# Mutating a nanobody against phosphoribosylglycinamide formyltransferase

The surface covered by this nanobody took in the edge of a β-sheet, nearby loops, and the end of a helix running into an acidic C-terminal tail. It belonged to phosphoribosylglycinamide formyltransferase from Gammaproteobacteria, an enzyme of purine biosynthesis. All structures and binding effects described here were computed, and none was measured in a laboratory.

Target sequence: MKISFLASHGGSSARAIIDAIRTDKLDAEIGVLITNNRDSNILQWCLDNDIEVHHISAKTHRGEDNADEAIQTVLRDANTDLVVCSGYMKKIGPATLRVYPYKILNIHPALLPKFGGIGMYGDHVHRAVLDAGEKESGATVHYVTDNIDEGPIIKQQIIAVDVDDTIESLRNKVQSCEAELYLSALQDILKDE

Starting nanobody (VHH, 120 residues): DVQLVESGGGLVQAGGSLGLSCAASGTTIGRAFLGWYRQAPGKQREMVATSNRDGSTFYADSAKGRFTISRDNAKNTVYLQMNSLKPEDTAVYYCNYLRIRKGLPIAEYWGQGTQVTVSS

A model of the two together, with the target as the first chain:
Amino acid sequence: MKISFLASHGGSSARAIIDAIRTDKLDAEIGVLITNNRDSNILQWCLDNDIEVHHISAKTHRGEDNADEAIQTVLRDANTDLVVCSGYMKKIGPATLRVYPYKILNIHPALLPKFGGIGMYGDHVHRAVLDAGEKESGATVHYVTDNIDEGPIIKQQIIAVDVDDTIESLRNKVQSCEAELYLSALQDILKDE
Amino acid sequence: DVQLVESGGGLVQAGGSLGLSCAASGTTIGRAFLGWYRQAPGKQREMVATSNRDGSTFYADSAKGRFTISRDNAKNTVYLQMNSLKPEDTAVYYCNYLRIRKGLPIAEYWGQGTQVTVSS
């Protein structure tokens, strides 16, 4: 089982999963990491940690369709079995989705299906949760399909929203559970059942 | 051959209840991700409720508090209890089966659907 990664920025969940593979906490092999940002912290981390990394974006490949085809090609050439999105801010394109049906995972910083969809990323999610007066938030690991944030849910972690929470404090609480939740979800789906 | 057969659909007045069943044959449900989806005319198919192999359940906001998904592995059947029905719940309801082994999809099946019509 070879796992490859997509990330736009820090890639904190990708880093944690790679570390889990290297320390035999997750029974998998490391493929490649693809980032859409040349100056991202995840790209430098990959170089420093001997992870094969590719910079692919609509800019580098002259369009979203070309970038999608390049992503699919790089994933296939690496013999990728499963794709893990870690803070990846771009929609997964149809060429990649067609090759990897039920083989692409994402983590979203809300209790999906609530607070998902277009525009619901990063601190926009936490703002929406607080503005709605929600008592609970959390993170959701799910399959990626052609409908944003609507693929089958694998695991969730509920996080309490306190009356005094700010966007920053809620973000930090949710982020603190993301890596362990993603690992638990991967361990569940990797079972021979 | 694998078959998923939905039953329990029909016409019901708003505020009423229906129980849907999905009986599987040719496979077992115990290790599968199971779900109920619906499609109203001219709309995309949407998730209503799902049940993971660890017993976890997840609901669309429109269904939460009104609908309950359950499974009976001995009868090889997944259920959707629908209470407090509204006209906007009118749709064809589909049962879905997804089996994942060693991180890979090894089977996906859909039922033929059962019509639910909620009159005002």
């Amino acid at each position: 089982m070879k796992i490859s990664f997509l990330a736009s920025h820090g890639g904190s969940s990708a880093r944690a999963i790679i570390d889990a593979i290297r320390t035999d906490k997750l029974d998998a092999e490391i493929g490649v990491l693809i980032t859409n940002n040349r100056d991202s912290n995840i790209l430098q981390w990959c170089l420093d940690n001997d992870i094969e990394v590719h910079h692919i974006s609509a800019k580098t490949h002259r369009g979203e369709d070309n970038a999608d085809e390049a992503i699919q090609t790089v994933l296939r050439d690496a013999n990728t079995d499963l794709v893990v999105c870690s803070g990846y801010m771009k929609k997964i394109g149809p060429a990649t989705l067609r090759v990897y049906p039920y083989k692409i995972l994402n983590i979203h910083p809300a209790l999906l299906p609530k607070f998902g969809g277009i525009g619901m990323y990063g601190d926009h999610v936490h703002r929406a949760v607080l503005d709605a007066g929600e008592k609970e938030s959390g993170a959701t690991v799910h399959y990626v399909t052609d409908n944003i944030d609507e693929g089958p849910i694998i695991k969730q972690q509920i996080i309490a929203v306190d009356v005094d929470d700010t966007i920053e404090s809620l973000r930090n609480k949710v982020q603190s559970c993301e890596a362990e939740l993603y690992l638990s979800a991967l361990q569940d789906i990797l079972k021979d059942e | 051959d694998v078959q998923l057969v939905e039953s329990g659909g029909g016409l019901v007045q708003a505020g009423g209840s229906l129980g849907l069943s999905c009986a599987a044959s040719g496979t077992t449900i115990g290790r599968a991700f199971l779900g109920w989806y619906r499609q109203a005319p001219g709309k995309q198919r949407e998730m209503v409720a799902t049940s993971n192999r660890d017993g976890s359940t997840f609901y669309a906001d429109s269904a939460k508090g009104r609908f309950t998904i359950s499974r009976d592995n001995a009868k090889n059947t997944v259920y959707l209890q629908m209470n407090s029905l509204k006209p906007e719940d009118t749709a064809v309801y589909y049962c879905n089966y997804l089996r994942i082994r060693k991180g890979l999809p090894i089977a996906e099946y859909w039922g033929q659907g059962t019509q639910v019509t909620v009159s005002s």

Residues are numbered sequentially along each chain, without an antibody numbering scheme. In the starting model, the binder's CDR2 lay along the target strand from Ile153 to Gln156, while CDR3 reached target Tyr102, Tyr143 and the tail ending at Glu193. Each design was made from the current lead, the best design up to that point, and compared with it. Mutated residues always belong to the binder.

Design 1. Asp54→Val in CDR2 was paired with Arg101→Ser in CDR3. Asp54 had formed a salt bridge with target Lys155, while Arg101 had formed one with target Asp192 and rested against Glu193. Relative to the start, the pair was predicted to benefit binding, and it became the current lead. Val54 had no steady contact and Ser101 only grazed Asp192, but the nanobody shifted position. Binder Arg31 now paired with Asp192, and binder Phe33 settled against target Tyr143 and Pro152, although two hydrogen bonds from CDR2 to the target backbone were lost. The new pose may have been worth more than the original salt bridges.

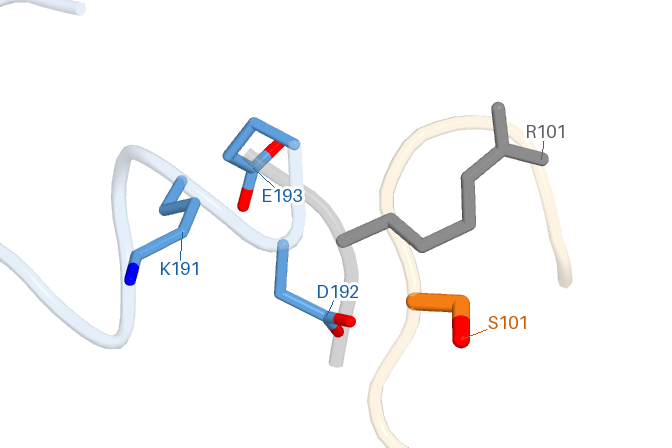
Arg101→Ser beside target Lys191, Asp192 and Glu193, with the old side chain in gray, the new one in orange and target residues in blue. The close-ups each come from a single predicted structure, whose polar contacts are dashed; a bond that most other predictions lack is treated as absent in the text.

Design 2. The mutations were Arg53→Lys in CDR2 and Leu98→Tyr in CDR3. Arg53 had formed a salt bridge with target Asp192, and Leu98 had lain against target Tyr102 and Pro152. As modeled, the pair appeared to impair binding, and it was set aside. Both new residues kept the same partners, and binder Met47 even gained contact with target Ile153, so the contacts did not explain the loss.

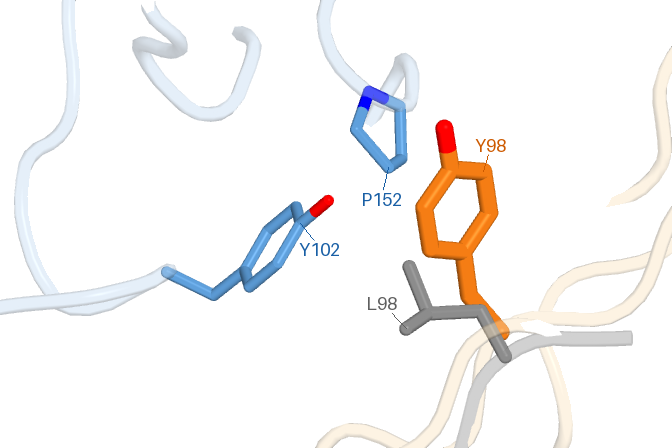
Leu98→Tyr with target Tyr102 and Pro152.

Design 3. Ser56→Asp in CDR2 and Gly103→Asn in CDR3 replaced two residues that had no steady contact with the target. This variant was a keeper, predicted to bind better, and it became the current lead. Asp56 formed a salt bridge with target Lys155, despite lying near the like-charged Asp188. Asn103 brushed target Asp192 and Glu193, and binder Lys102 gained a salt bridge with Glu193. Giving Lys155 an acidic partner again plausibly helped, though the two mutations were not tested separately.

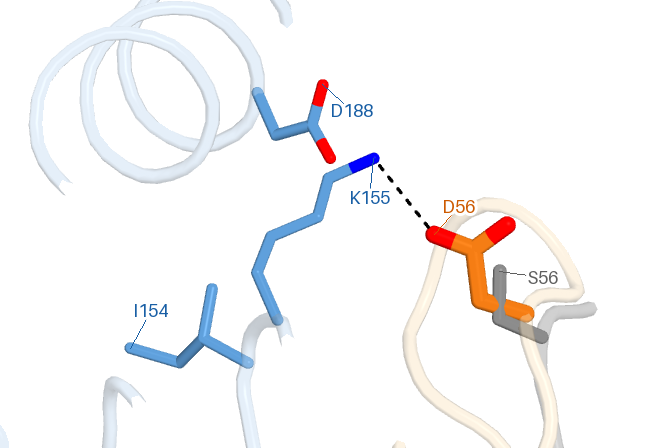
Ser56→Asp with target Ile154, Lys155 and Asp188.

Design 4. Phe33→Arg in CDR1 came with Leu98→His and Lys102→Arg in CDR3. Phe33 had touched target Tyr143 and Pro152, Leu98 had touched target Tyr102 and Pro152, and Lys102 had paired with target Glu193. The combination greatly weakened the predicted interaction and was dropped. The nanobody could not be placed reliably, so no new contacts could be read. Putting charged and polar side chains against aromatic rings and a proline may have spoiled a largely nonpolar patch.

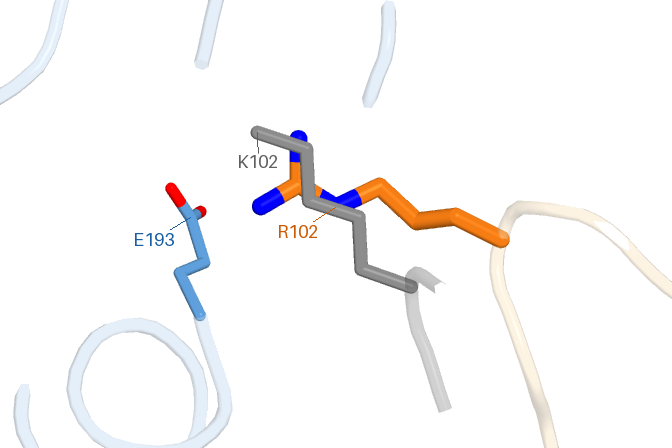
Lys102→Arg near target Glu193, with the variant laid onto the earlier design's pose.

Design 5. Phe33→Tyr was combined with Ser101→Gly. Phe33 had rested on target Tyr143 and Pro152, while Ser101 had only skimmed target Asp192. The pair was predicted to be detrimental relative to the current lead, which stayed in place. Tyr33 hydrogen-bonded to Tyr143 but no longer touched Pro152, and Gly101 made only glancing contacts. Binder Glu108 gained a hydrogen bond to target Tyr102. The lost proline contact, or a more flexible CDR3, may have outweighed the added hydrogen bonds.

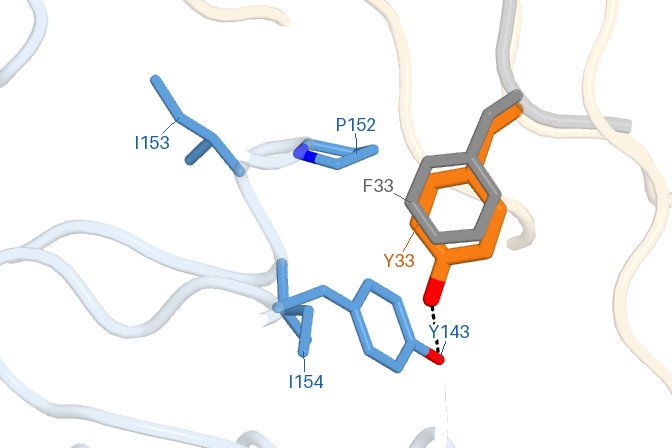
Phe33→Tyr with target Tyr143, Pro152, Ile153 and Ile154.

Design 6. Phe33→Tyr, at the contact with target Tyr143 and Pro152, was paired with Pro105→Lys in CDR3, where the proline had no steady partner in the current lead. In the model, binding appeared to suffer, and neither mutation was kept. Tyr33 touched Tyr143 and Ile154, while Lys105 found no partner. Binder Leu104 and Glu108 gained contacts, but binder Asp56 lost its salt bridge with target Lys155 and Val54 left target Asp188. That loosening of CDR2 was a possible cause.

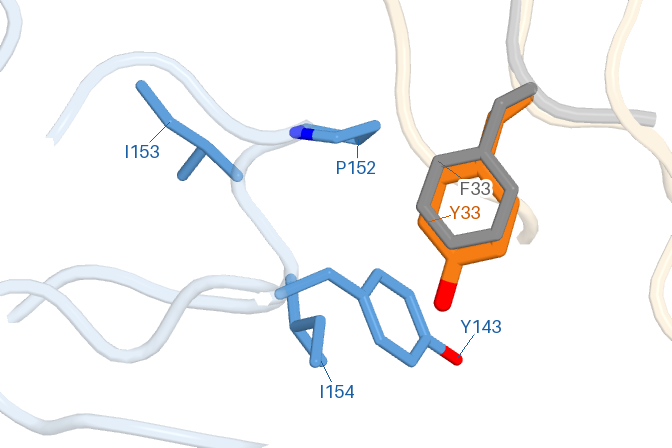
Phe33→Tyr among target Tyr143, Pro152, Ile153 and Ile154.

Design 7. This design carried Asp56→Thr, Leu98→Gly and Ile100→Leu. Asp56 had paired with target Lys155, Leu98 had touched target Tyr102 and Pro152, and Ile100 in CDR3 had touched both target tyrosines, Tyr102 and Tyr143. The variant was one to drop, with far worse predicted binding. No dependable pose emerged. Removing a charge from CDR2 and a whole hydrophobic side chain from CDR3 probably undermined two parts of the interface at once.

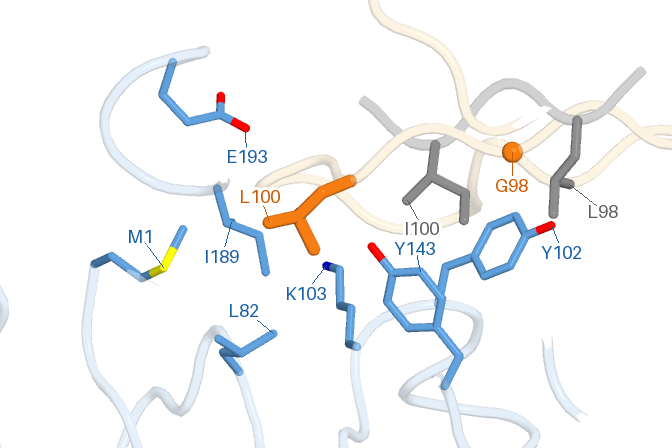
Ile100→Leu and Leu98→Gly with target residues including Tyr102, Lys103, Tyr143 and Ile189.

Design 8. Phe33→Tyr was joined by Val54→Asp, which restored the starting residue. Phe33 had contacted target Tyr143 and Pro152, and Val54 had by now come to rest against target Asp188. The pair left the predicted interaction about where it was, so the current lead stood. Tyr33 kept both partners. Asp54 formed a salt bridge with target Lys155 and sat near Asp188, while binder Asp56 lost those same relationships. One aspartate seemed simply to replace the other, suggesting that this lysine had use for only one.

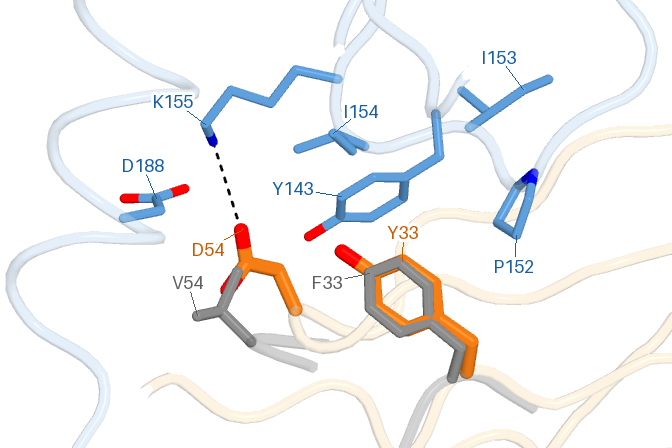
Phe33→Tyr and Val54→Asp with target Tyr143, Pro152, Lys155 and Asp188.

Design 9. Phe33→Tyr came with Ala107→Tyr in CDR3. The phenylalanine had lain on target Tyr143 and Pro152, and the alanine had no steady contact. Compared with the current lead, the pair was expected to be detrimental to binding and was not retained. Tyr33 traded Pro152 for Ile154, and Tyr107 added bulk without engaging the target. Binder Glu108 gained a hydrogen bond to target Tyr102, but Val54 lost touch with target Asp188. These small exchanges offered no clear explanation.

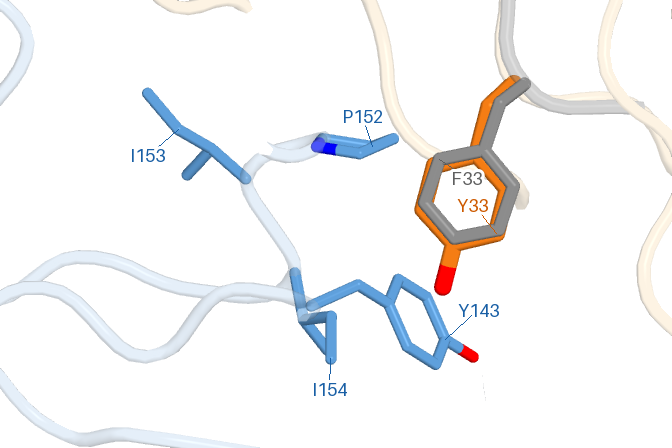
Phe33→Tyr beside target Tyr143, Pro152, Ile153 and Ile154.

Design 10. Ile100→Thr and Lys102→Arg both lay in CDR3. Ile100 had sat against target Tyr102 and Tyr143, and Lys102 had formed a salt bridge with target Glu193. The modeled pair appeared to impair binding and was discarded. The pose moved, leaving Thr100 just brushing Glu193 and Arg102 just brushing target Met1. Binder Arg53 also lost its salt bridge with target Asp192, and a few new contacts elsewhere apparently did not compensate. Threonine is branched like isoleucine but smaller and more polar, which may have suited the two rings poorly.

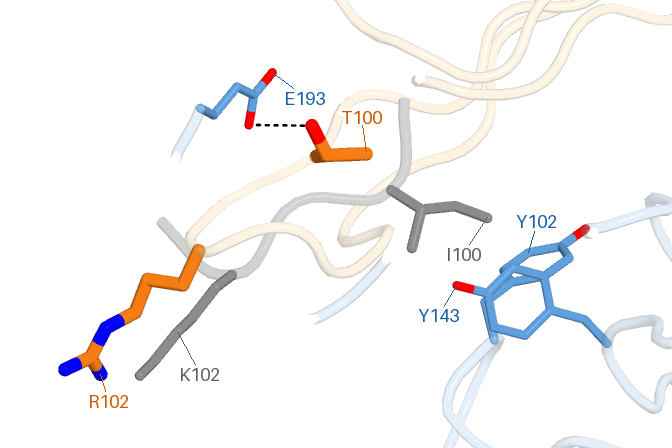
Lys102→Arg and Ile100→Thr with target Tyr102, Tyr143 and Glu193.

Design 11. Leu98→Tyr was combined with the charge reversal Lys102→Glu. Leu98 had contacted target Tyr102 and Pro152, and Lys102 had paired with target Glu193. This variant was predicted to bind worse and was dropped. Tyr98 kept the leucine's partners. Glu102 touched target Met1 and formed a salt bridge with target Lys103, but it remained close to Glu193. Repulsion from the acidic tail may have offset the new bridge, though the tyrosine could also have been responsible.

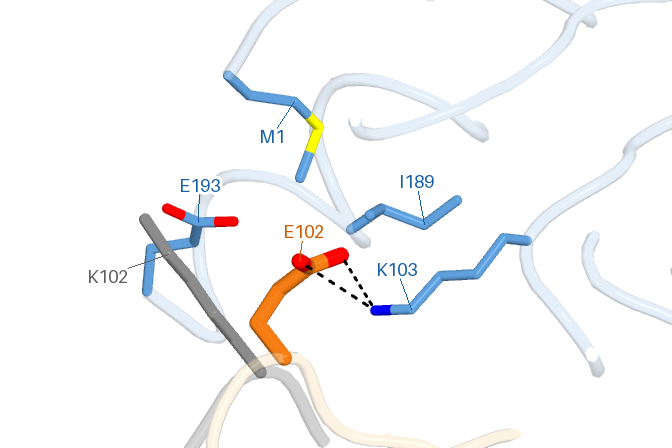
Lys102→Glu with target Met1, Lys103, Ile189 and Glu193.

Design 12. Phe58→Tyr in CDR2 and Ser101→Thr each added one small group. Phe58 had lain along target Ile153, Ile154, Lys155 and Gln156, while Ser101 had grazed target Asp192. Together they weakened the predicted interaction, and the current lead was retained. Thr101 grazed Asp192 as before, but Tyr58 lost Ile154 and binder Val54 lost target Asp188, although binder Glu108 gained a hydrogen bond to target Tyr102. The added hydroxyl may have kept the ring from sitting as closely against the strand.

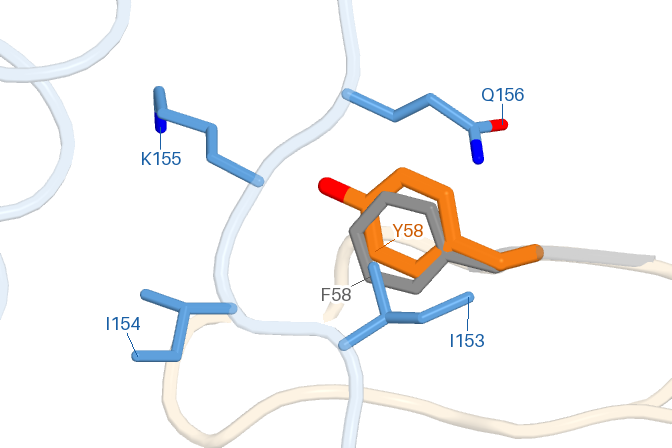
Phe58→Tyr along target Ile153, Ile154, Lys155 and Gln156.

Design 13. Phe33→Tyr was combined with Arg99→Lys and Pro105→Val in CDR3. Phe33 had touched target Tyr143 and Pro152, while the other two had no steady partners. The trio was predicted to benefit binding and became the current lead. In a shifted pose, Tyr33 hydrogen-bonded to Tyr143 and lay against it and Ile154. Lys99 stayed unengaged, but Val105 nestled against target Tyr102 and Tyr143 and made a backbone hydrogen bond to target Lys103. Binder Arg53, giving up target Asp192, joined Asn103 in hydrogen-bonding to the backbone of target Ile189. Valine was a plausible contributor because it offers nonpolar surface and the backbone NH that proline lacks. Lysine at 105 had found no partner, so the NH alone was probably not enough.

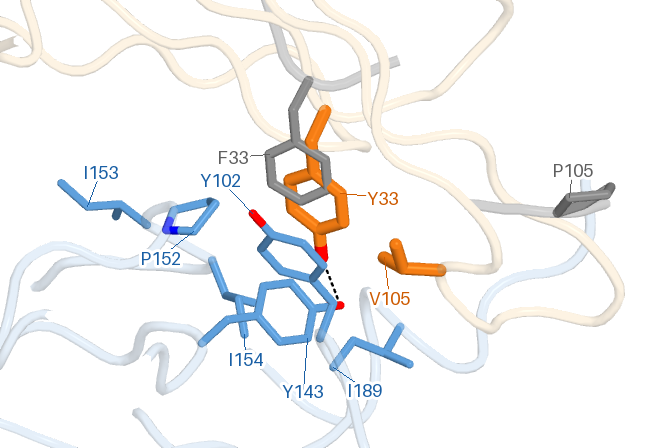
Phe33→Tyr and Pro105→Val with target Tyr102, Tyr143, Pro152, Ile154 and Ile189.

Design 14. The mutations were Tyr33→Asn and Asn103→Asp. Tyr33 had engaged target Tyr143 and Ile154, and Asn103 had touched target Leu190 and hydrogen-bonded to the backbone of Ile189 and Lys191. As modeled, binding appeared severely impaired, and the design was rejected. The pose changed, Asn33 only brushed target Ile153, Asp103 had no steady contact, and binder Val105 left target Tyr102. Asparagine probably could not replace the ring at 33. At 103, aspartate could not donate hydrogen bonds to the exposed carbonyls of a helix end, and its charge likely clashed with the acidic tail.

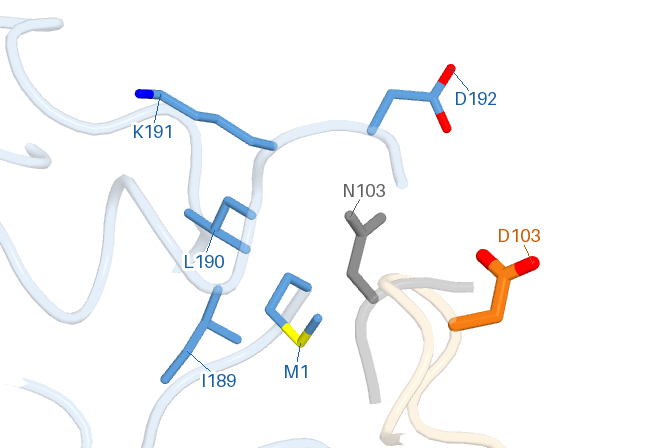
Asn103→Asp with target Met1, Ile189, Leu190, Lys191 and Asp192.

Design 15. This design combined Tyr33→Met, Arg53→Tyr and Leu98→Phe. Tyr33 had engaged target Tyr143 and Ile154, Arg53 had hydrogen-bonded to the backbone of target Ile189, and Leu98 had touched target Tyr102 and Pro152. The variant was predicted to bind worse and was not kept. Met33 lay against Tyr143 and Pro152, Tyr53 took over the hydrogen bond to Tyr143 and touched Ile189, and Phe98 kept the leucine's partners. Losing the arginine's backbone bond and its positive charge near the acidic helix end may have cost more than the rings supplied.

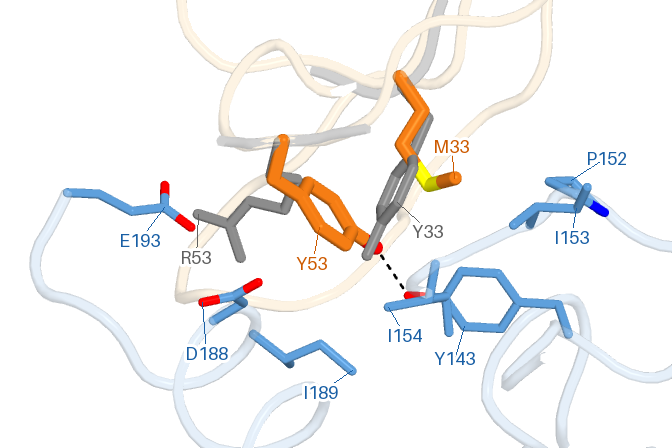
Tyr33→Met and Arg53→Tyr with target Tyr143, Pro152, Ile154, Asp188 and Ile189.

Design 13 was the best overall, with a confidently modeled interface and far better predicted binding than the start. It carried Asp54→Val and Arg101→Ser from design 1, Ser56→Asp and Gly103→Asn from design 3, and its own Phe33→Tyr, Arg99→Lys and Pro105→Val.

Final sequence: DVQLVESGGGLVQAGGSLGLSCAASGTTIGRAYLGWYRQAPGKQREMVATSNRVGDTFYADSAKGRFTISRDNAKNTVYLQMNSLKPEDTAVYYCNYLKISKNLVIAEYWGQGTQVTVSS

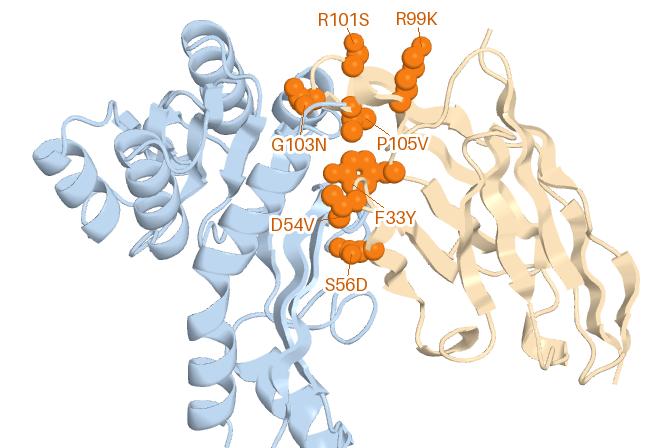
The whole final complex, with the target in pale blue, the binder in pale orange and the side chains that differ from the start as orange spheres.

Because mutations always came in groups, the preferences at single positions remain inferences. On the patch formed by target Tyr102, Tyr143 and Pro152, the predictions favored an aromatic ring at binder position 33 and aliphatic side chains at 98 and 105. Tyr33 appeared in better, neutral and worse designs, so its hydroxyl was no sure gain. Every design that replaced Leu98 fared worse.

Along the target strand, the predictions favored Phe58 against Ile153 and Gln156, Asn52 bonded to the Ile154 backbone, and one aspartate facing Lys155, supplied by position 56 with valine at 54. At the helix end, they favored hydrogen-bond donors, Arg53 and Asn103, for the backbone around target Ile189. Binder Leu104 against target Met1 and Lys103, Glu108 against Tyr102, and framework Met47 and Asp61 against Pro113 and Lys114 rounded out the interface, though none was varied.

The predictions argued against swapping the hydrophobic residues at 33, 98 or 100 for charged or small polar ones, against removing the side chain at 98, and against acidic residues at 102 or 103 beside the target's tail. They favored close nonpolar packing and backbone hydrogen bonds, even where salt bridges to that tail were given up along the way.